Notes on a minibinder for a tryptophan synthase beta chain-like protein

An arginine on a target loop stands out at this site, touched by three residues of the binder's first helix and by the backbone of its third. The target is a tryptophan synthase beta chain-like protein from Bacteroidota, and the binder has 63 residues, forming three helices and a short tail. All structures and binding changes here are computed predictions, not observations.

Target: MLIDENMLDTLSGKARTSERLRMNLNFHSGAESKSQRLLNALEVGTVVPQHRHRATGETYIVLRGALNVFFHDEQGEISATFLLNPQEGVYGVDIPQGQWHSLEVLEQGTTIFEVKDGPYTPLCGEDIR

Starting binder: MRDEMSEAEAEELVDEFDRELMEILERARRGELTPEETQEKRQELIDEYAGYEEAMYQFFQMI

Modelled complex:
Amino acid sequence: MLIDENMLDTLSGKARTSERLRMNLNFHSGAESKSQRLLNALEVGTVVPQHRHRATGETYIVLRGALNVFFHDEQGEISATFLLNPQEGVYGVDIPQGQWHSLEVLEQGTTIFEVKDGPYTPLCGEDIR
Amino acid sequence: MRDEMSEAEAEELVDEFDRELMEILERARRGELTPEETQEKRQELIDEYAGYEEAMYQFFQMI
């Protein structure tokens, strides 16, 4: 399966009609996969609250568009801001296991390739704020 | 519910979860909930959807 502009455009089209203004496409076979690999189409206005992944790290690679990724401290304050924009030579971010983070999408059609450690760990209420 | 629910059904389930989650977080921002109450409501919501973990996993990626 080729990852090309047509695939990204199709996924972005789904994201624009989603109530959440985002849509993922998983390449891995299921939650038990030791490597979680997916596209995320993220539209301007999507809301991703501050959260952390206790058991896993993750990497975003930006295929197109632009977004801010924020790291937060234990009090919820922004501790670092990363502008991800390939046109500026910034292609992604690596998020360590346990790091509180959130994001803000800056361009319509923004699409990232996301890699996480697996297996999938279910949500826990104390890890979203 | 089964891991084999339709894509449209799974998306609707995830949209409902997201709406409820956003409402809890917004009430907390407005000071209508204590930190302890907020945590309880977040966990209760997550528990309510525990039987749908595969749909949540499939369509609700916490990025």

The first variant combines M22L, Y57E and Q61S, and is predicted to hold the target more firmly than the starting binder. Leu22 keeps methionine's contacts with target Val47 and Pro49. Glu57, on helix 3, retains the hydrogen bond to target His28, loses one to Gln36 and adds a backbone bond to Asn26. In the tail, Ser61 leaves target Leu38 and gains a backbone bond to Arg22. The credit cannot be divided, and all three substitutions enter the current lead.

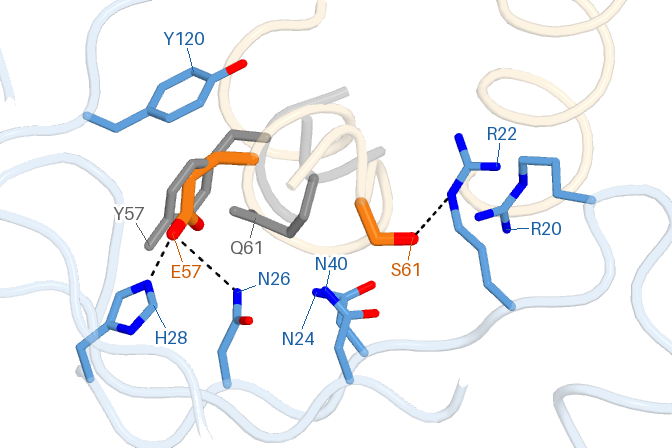
Y57E and Q61S near target Arg22, Asn24, Asn26 and His28, with old side chains gray, new ones orange and target residues blue. Each close-up shows one of several predicted models, with close polar atoms joined by dashes; some don't hold up in repeat predictions, and the text doesn't count them.

For predicted binding, I63V is beneficial. The binder's last residue trades packing against target Asn40 and Leu42 for Val48, still touches Tyr60 and Leu103, and shifts a backbone bond from His53 to Tyr60. The smaller branched side chain may sit more comfortably against these strands. Val63 joins the current lead.

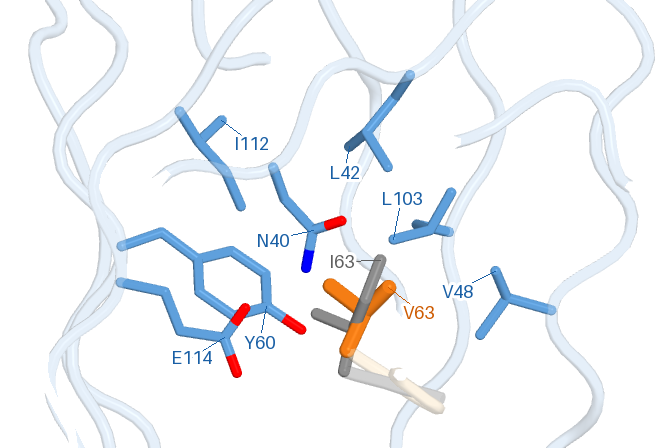
I63V among target Asn40, Leu42, Val48, Tyr60 and Leu103.

D15A with Q58P seems, in the model, to hurt binding badly. On helix 1, Ala15 loses aspartate's salt bridge to target Arg20. On helix 3, Pro58 keeps a backbone bond to target Asn24 but loses the one to Asn26, as does its binder neighbor Glu57.

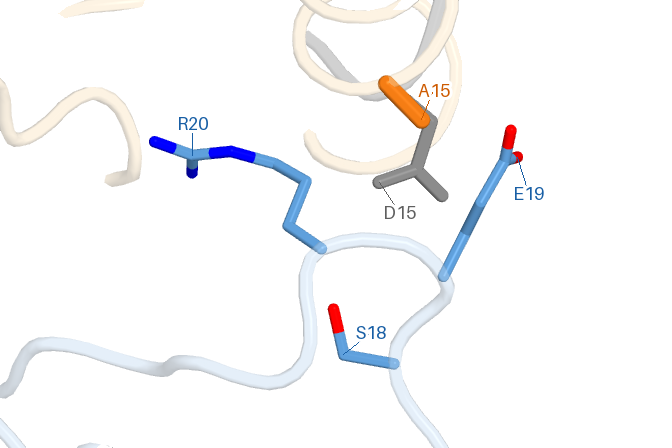
D15A beside target Ser18, Glu19 and Arg20.

For D15A, Q39A and G51P, the computed verdict is a greatly impaired binder. The bridge to target Arg20 goes, along with Gln39's light touch on target Gly125 and Glu126. Binder loop position 51 has no stable target contact before or after, so any effect of proline there is probably on the fold.

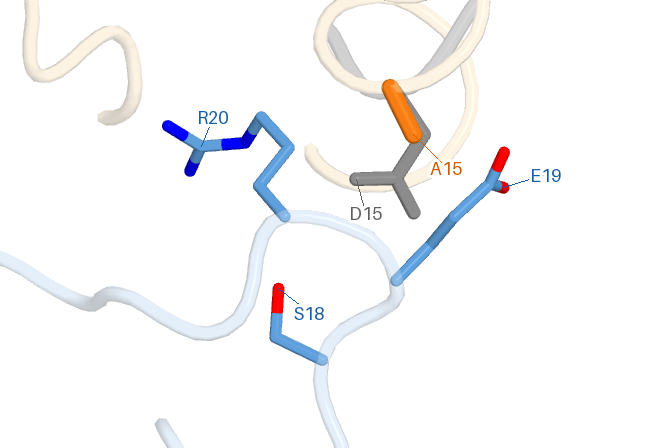
D15A with target Ser18, Glu19 and Arg20.

With Q43N, M56T and V63S, the binder is predicted to hold the target less firmly. The first two substitutions trim contacts that are already faint. Ser63 hydrogen-bonds to target Asn40 and Glu114 but leaves Val48 and Leu103, suggesting that new polar bonds may not repay lost hydrophobic packing.

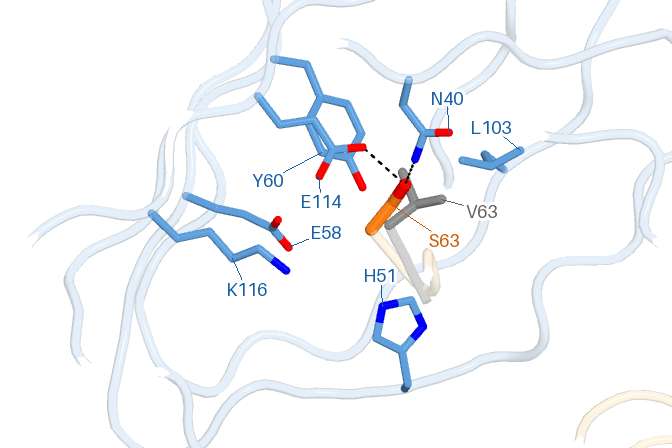
V63S among target Asn40, Tyr60, Leu103 and Glu114.

As far as modelled binding goes, E11Q with M62P is detrimental. Gln11 turns a salt bridge with target Arg20 into a hydrogen bond. In the tail, Pro62 gives up methionine's packing against target Pro49, His51 and Ile128, meeting His53 and Lys116 instead.

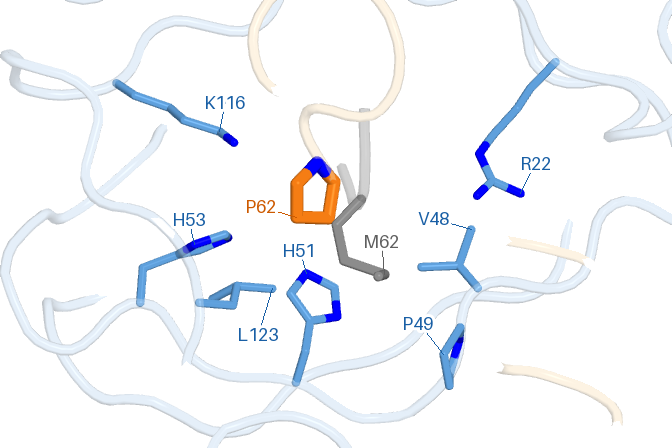
M62P near target Pro49, His51, His53 and Lys116.

Comment on D15N, I46Y and M62P: they seem to hurt predicted binding severely. Tyr46, on helix 2, reaches more of the target loop, adding Gly125 and Ile128. However, neutral Asn15 lacks the bridge to target Arg20, and Pro62 again loses methionine's packing.

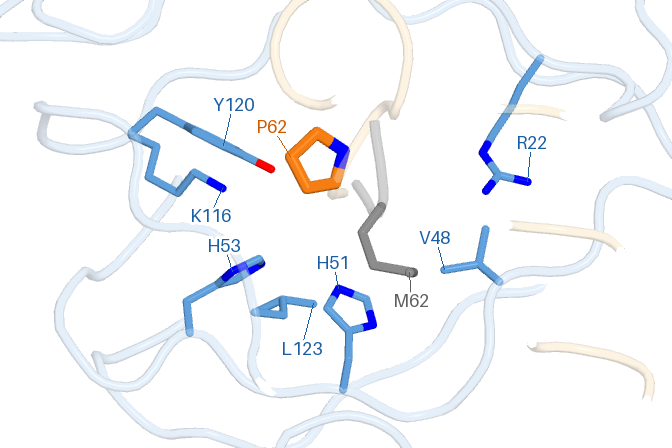
M62P near target His51, His53, Lys116 and Leu123.

The E57I, Q58N and V63L variant is computed to be a much poorer binder. Ile57 loses the bonds to target His28 and Asn26, while Asn58 replaces backbone bonds to target Asn24 and Asn26 with a side-chain bond to Asn26. Leu63 still touches target Val48 and Leu103, but its backbone lets go of His51 and His101.

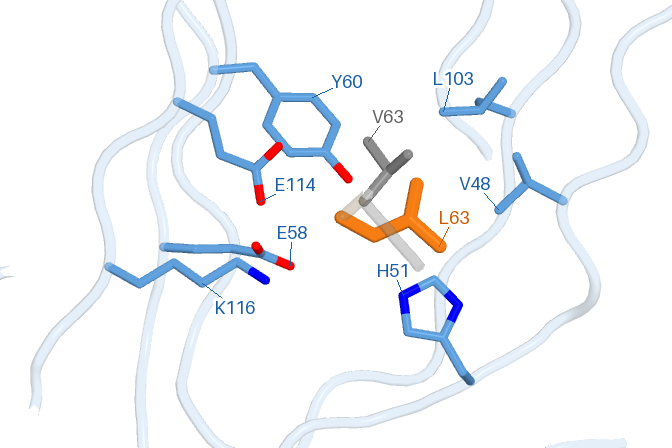
V63L among target Val48, His51, Tyr60 and Leu103.

With R19Y and E57L, the binder's expected hold is far weaker. Tyr19, on helix 1, loses arginine's salt bridge to target Glu19 and finds no replacement. Leu57 rests against target Ala31 and Tyr120, but its hydrocarbon side chain cannot hydrogen-bond to His28.

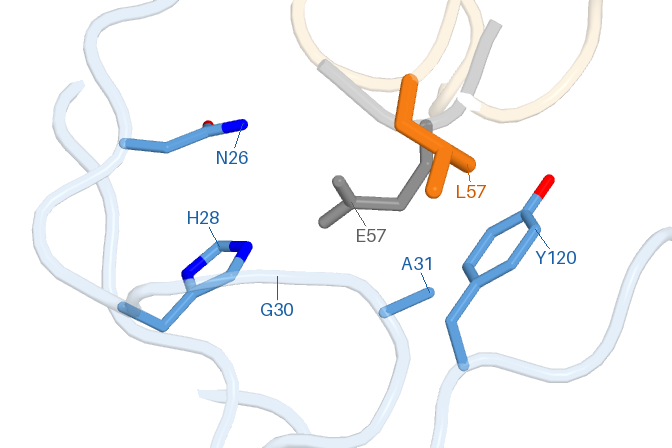
E57L near target Asn26, His28, Ala31 and Tyr120.

For predicted binding, the combination E57M, Q58H and S61W is detrimental. Met57 lacks the bond to target His28, and neither it nor His58 bonds to target Asn26. Trp61 only grazes the target, where serine in the current lead bonds to target Arg22 and Asn40; the ring may be too bulky to settle there.

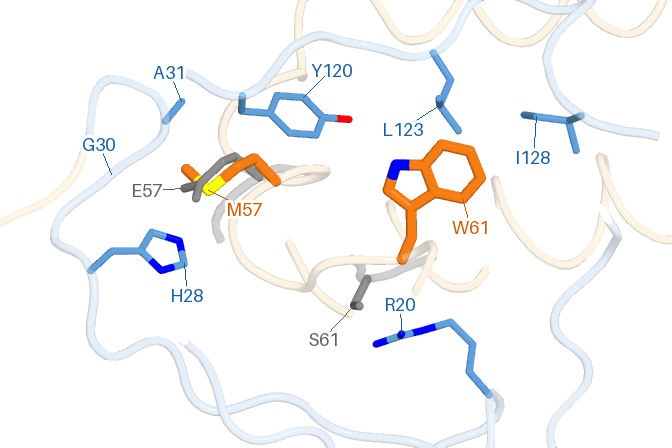
S61W and E57M with target Arg20, His28, Ala31 and Tyr120.

D15Y with Q43Y appears to hurt modelled binding greatly. Large rings replace the aspartate that pairs with target Arg20 and a glutamine that brushes target Cys124 and Gly125. The variant cannot be placed reliably on the target, so its new contacts are unknown.

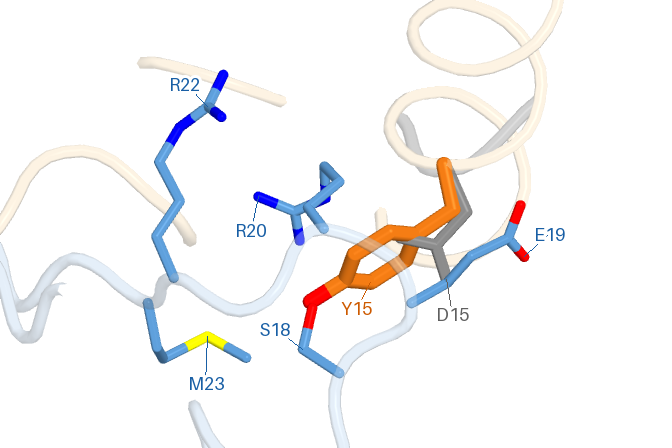
D15Y, overlaid on the current lead's pose, near target Glu19, Arg20 and Arg22.

For D15A alone, the predicted verdict is an impaired binder. Alanine still touches target Glu19 and removes the like charge beside it, but forfeits the bridge to Arg20. That attraction apparently outweighs the repulsion, consistent with the other substitutions tried here.

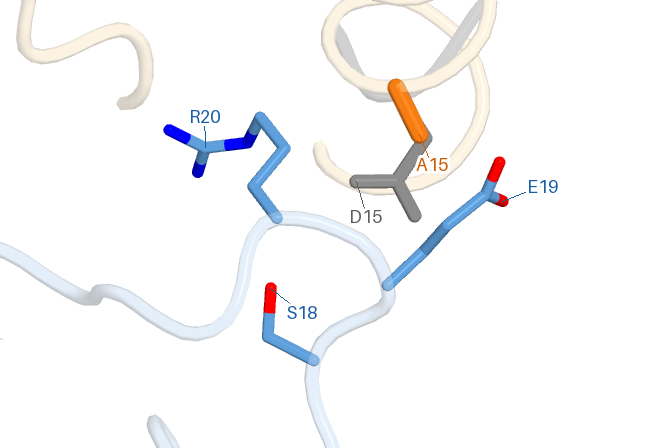
D15A next to target Ser18, Glu19 and Arg20.

With Q58P alone, the modelled binder holds the target less firmly. The backbone bond to target Asn26 disappears, perhaps because proline restricts the backbone and has no amide hydrogen. D15A and Q58P thus each carry a cost, smaller than that of the pair.

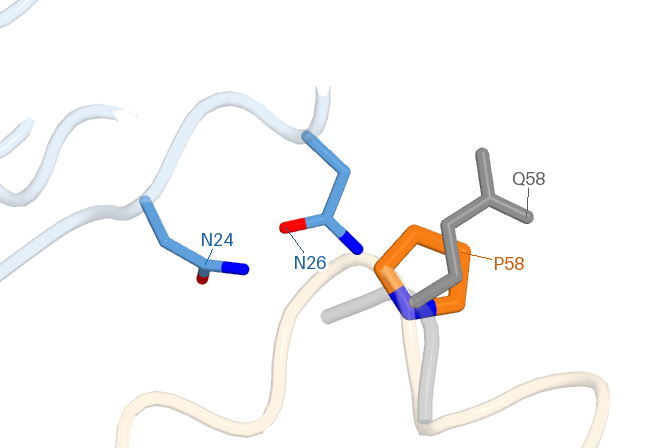
Q58P beside target Asn24 and Asn26.

As far as computed binding goes, M62P alone is strongly detrimental. Packing against target Pro49, His51 and Ile128 and the backbone bond to His51 give way to glancing contacts. Proline probably lacks both the reach and the flexibility needed. The contacts do not clearly explain the milder loss alongside E11Q.

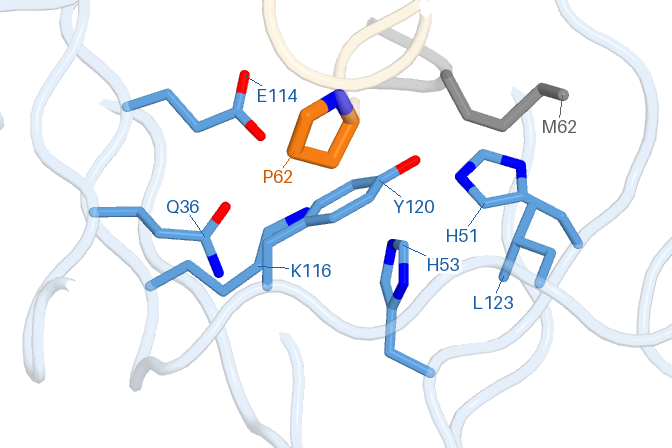
M62P near target His51, His53, Glu114 and Lys116.

Comment on L21Y: it seems to hurt predicted binding sharply. Leu21, on helix 1, lies against target Ile128, where a larger ring with a polar tip may not fit. This is tentative, as the variant has no dependable bound structure.

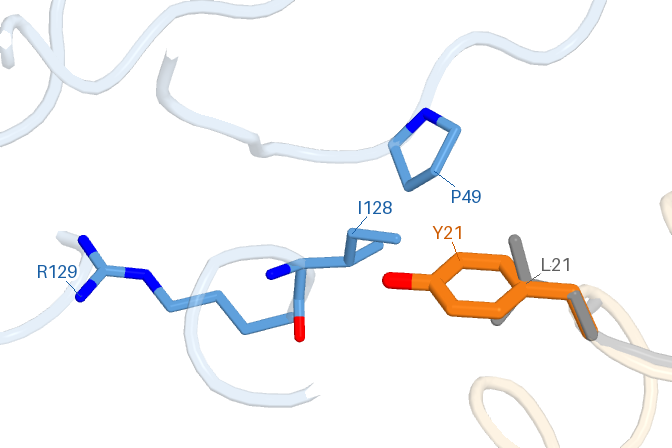
L21Y, overlaid on the current lead's pose, near target Pro49, Ile128 and Arg129.

The D15S and E53V variant is predicted to be a heavily impaired binder. Ser15 loses the bridge to target Arg20, and Val53, on helix 3, moves from target Pro122 to Tyr120. A new salt bridge between binder Glu7 and target Lys14 apparently does not compensate.

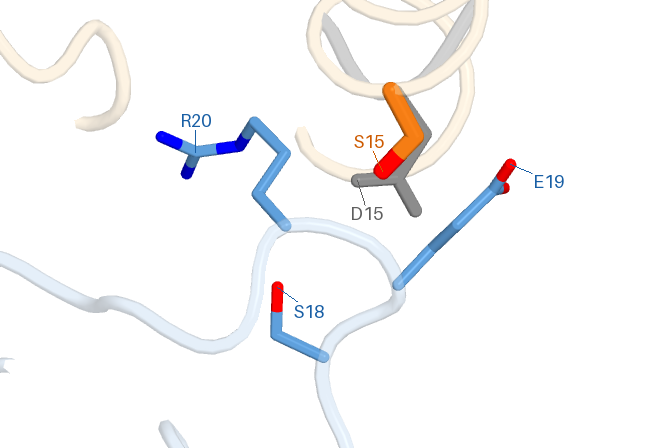
D15S beside target Ser18, Glu19 and Arg20.

With E11Q and E53R, the binder is expected to hold the target more firmly. Gln11 again exchanges the salt bridge with target Arg20 for a hydrogen bond and stays against Met23. Where Glu53 touches target Pro122, Arg53 forms a salt bridge with target Glu32, lies against Tyr120 and bonds to its backbone. The charge reversal plausibly suits this acidic spot, though neither substitution is tested alone. Both enter the current lead.

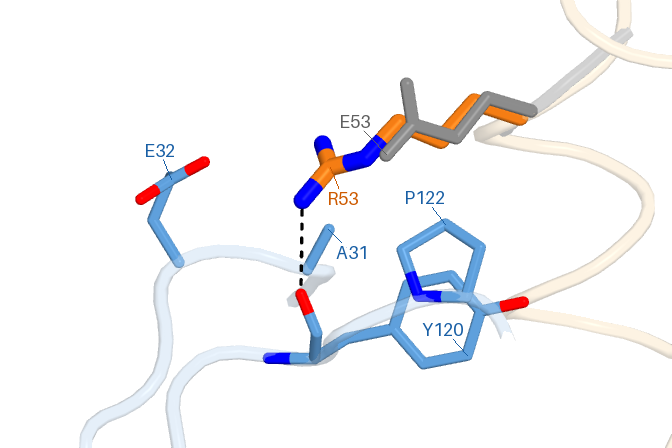
E53R with target Ala31, Glu32, Tyr120 and Pro122.

This variant is the best overall. It carries E11Q, M22L, E53R, Y57E, Q61S and I63V, and is predicted to bind far better than the starting binder, with a confidently modelled interface.

Final binder: MRDEMSEAEAQELVDEFDRELLEILERARRGELTPEETQEKRQELIDEYAGYREAMEQFFSMV

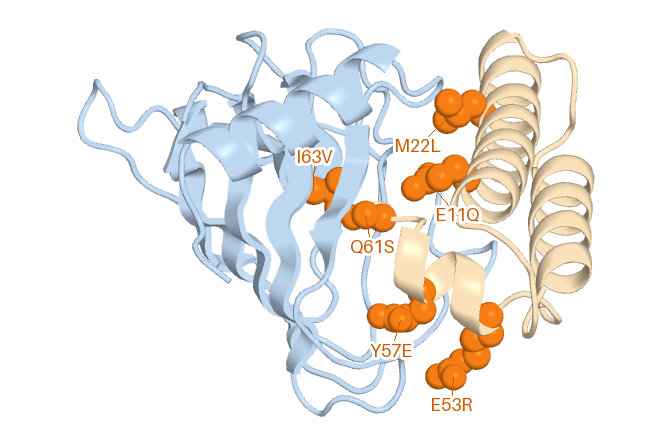
The final complex, with the target pale blue, the binder pale orange and side chains that differ from the start as orange spheres.

The predictions favor a first helix that matches the target's charges. Binder Asp15 against target Arg20 has the clearest support, while Asp18 and Arg19 pair with target Arg22 and Glu19, and position 11 can be neutral. Binder leucines 21, 22 and 25 cover the patch around target Pro49 and Ile128, and helix 2 offers Gln39, Arg42 and Gln43 to the target's loop backbone.

On helix 3, they favor Glu57 bonding to target His28, Gln58 with its backbone against target Asn24 and Asn26, and probably arginine at 53 facing target Glu32. The tail does best with a small polar residue at 61, a long hydrophobic one at 62 and compact valine at 63.

Single substitutions argue against proline at 58 or 62, tyrosine at 21 and removing the charge at 15. Aliphatic side chains or methionine at 57, tryptophan at 61 and serine or leucine at 63 also look unfavorable for predicted binding, though that evidence comes only from combined substitutions.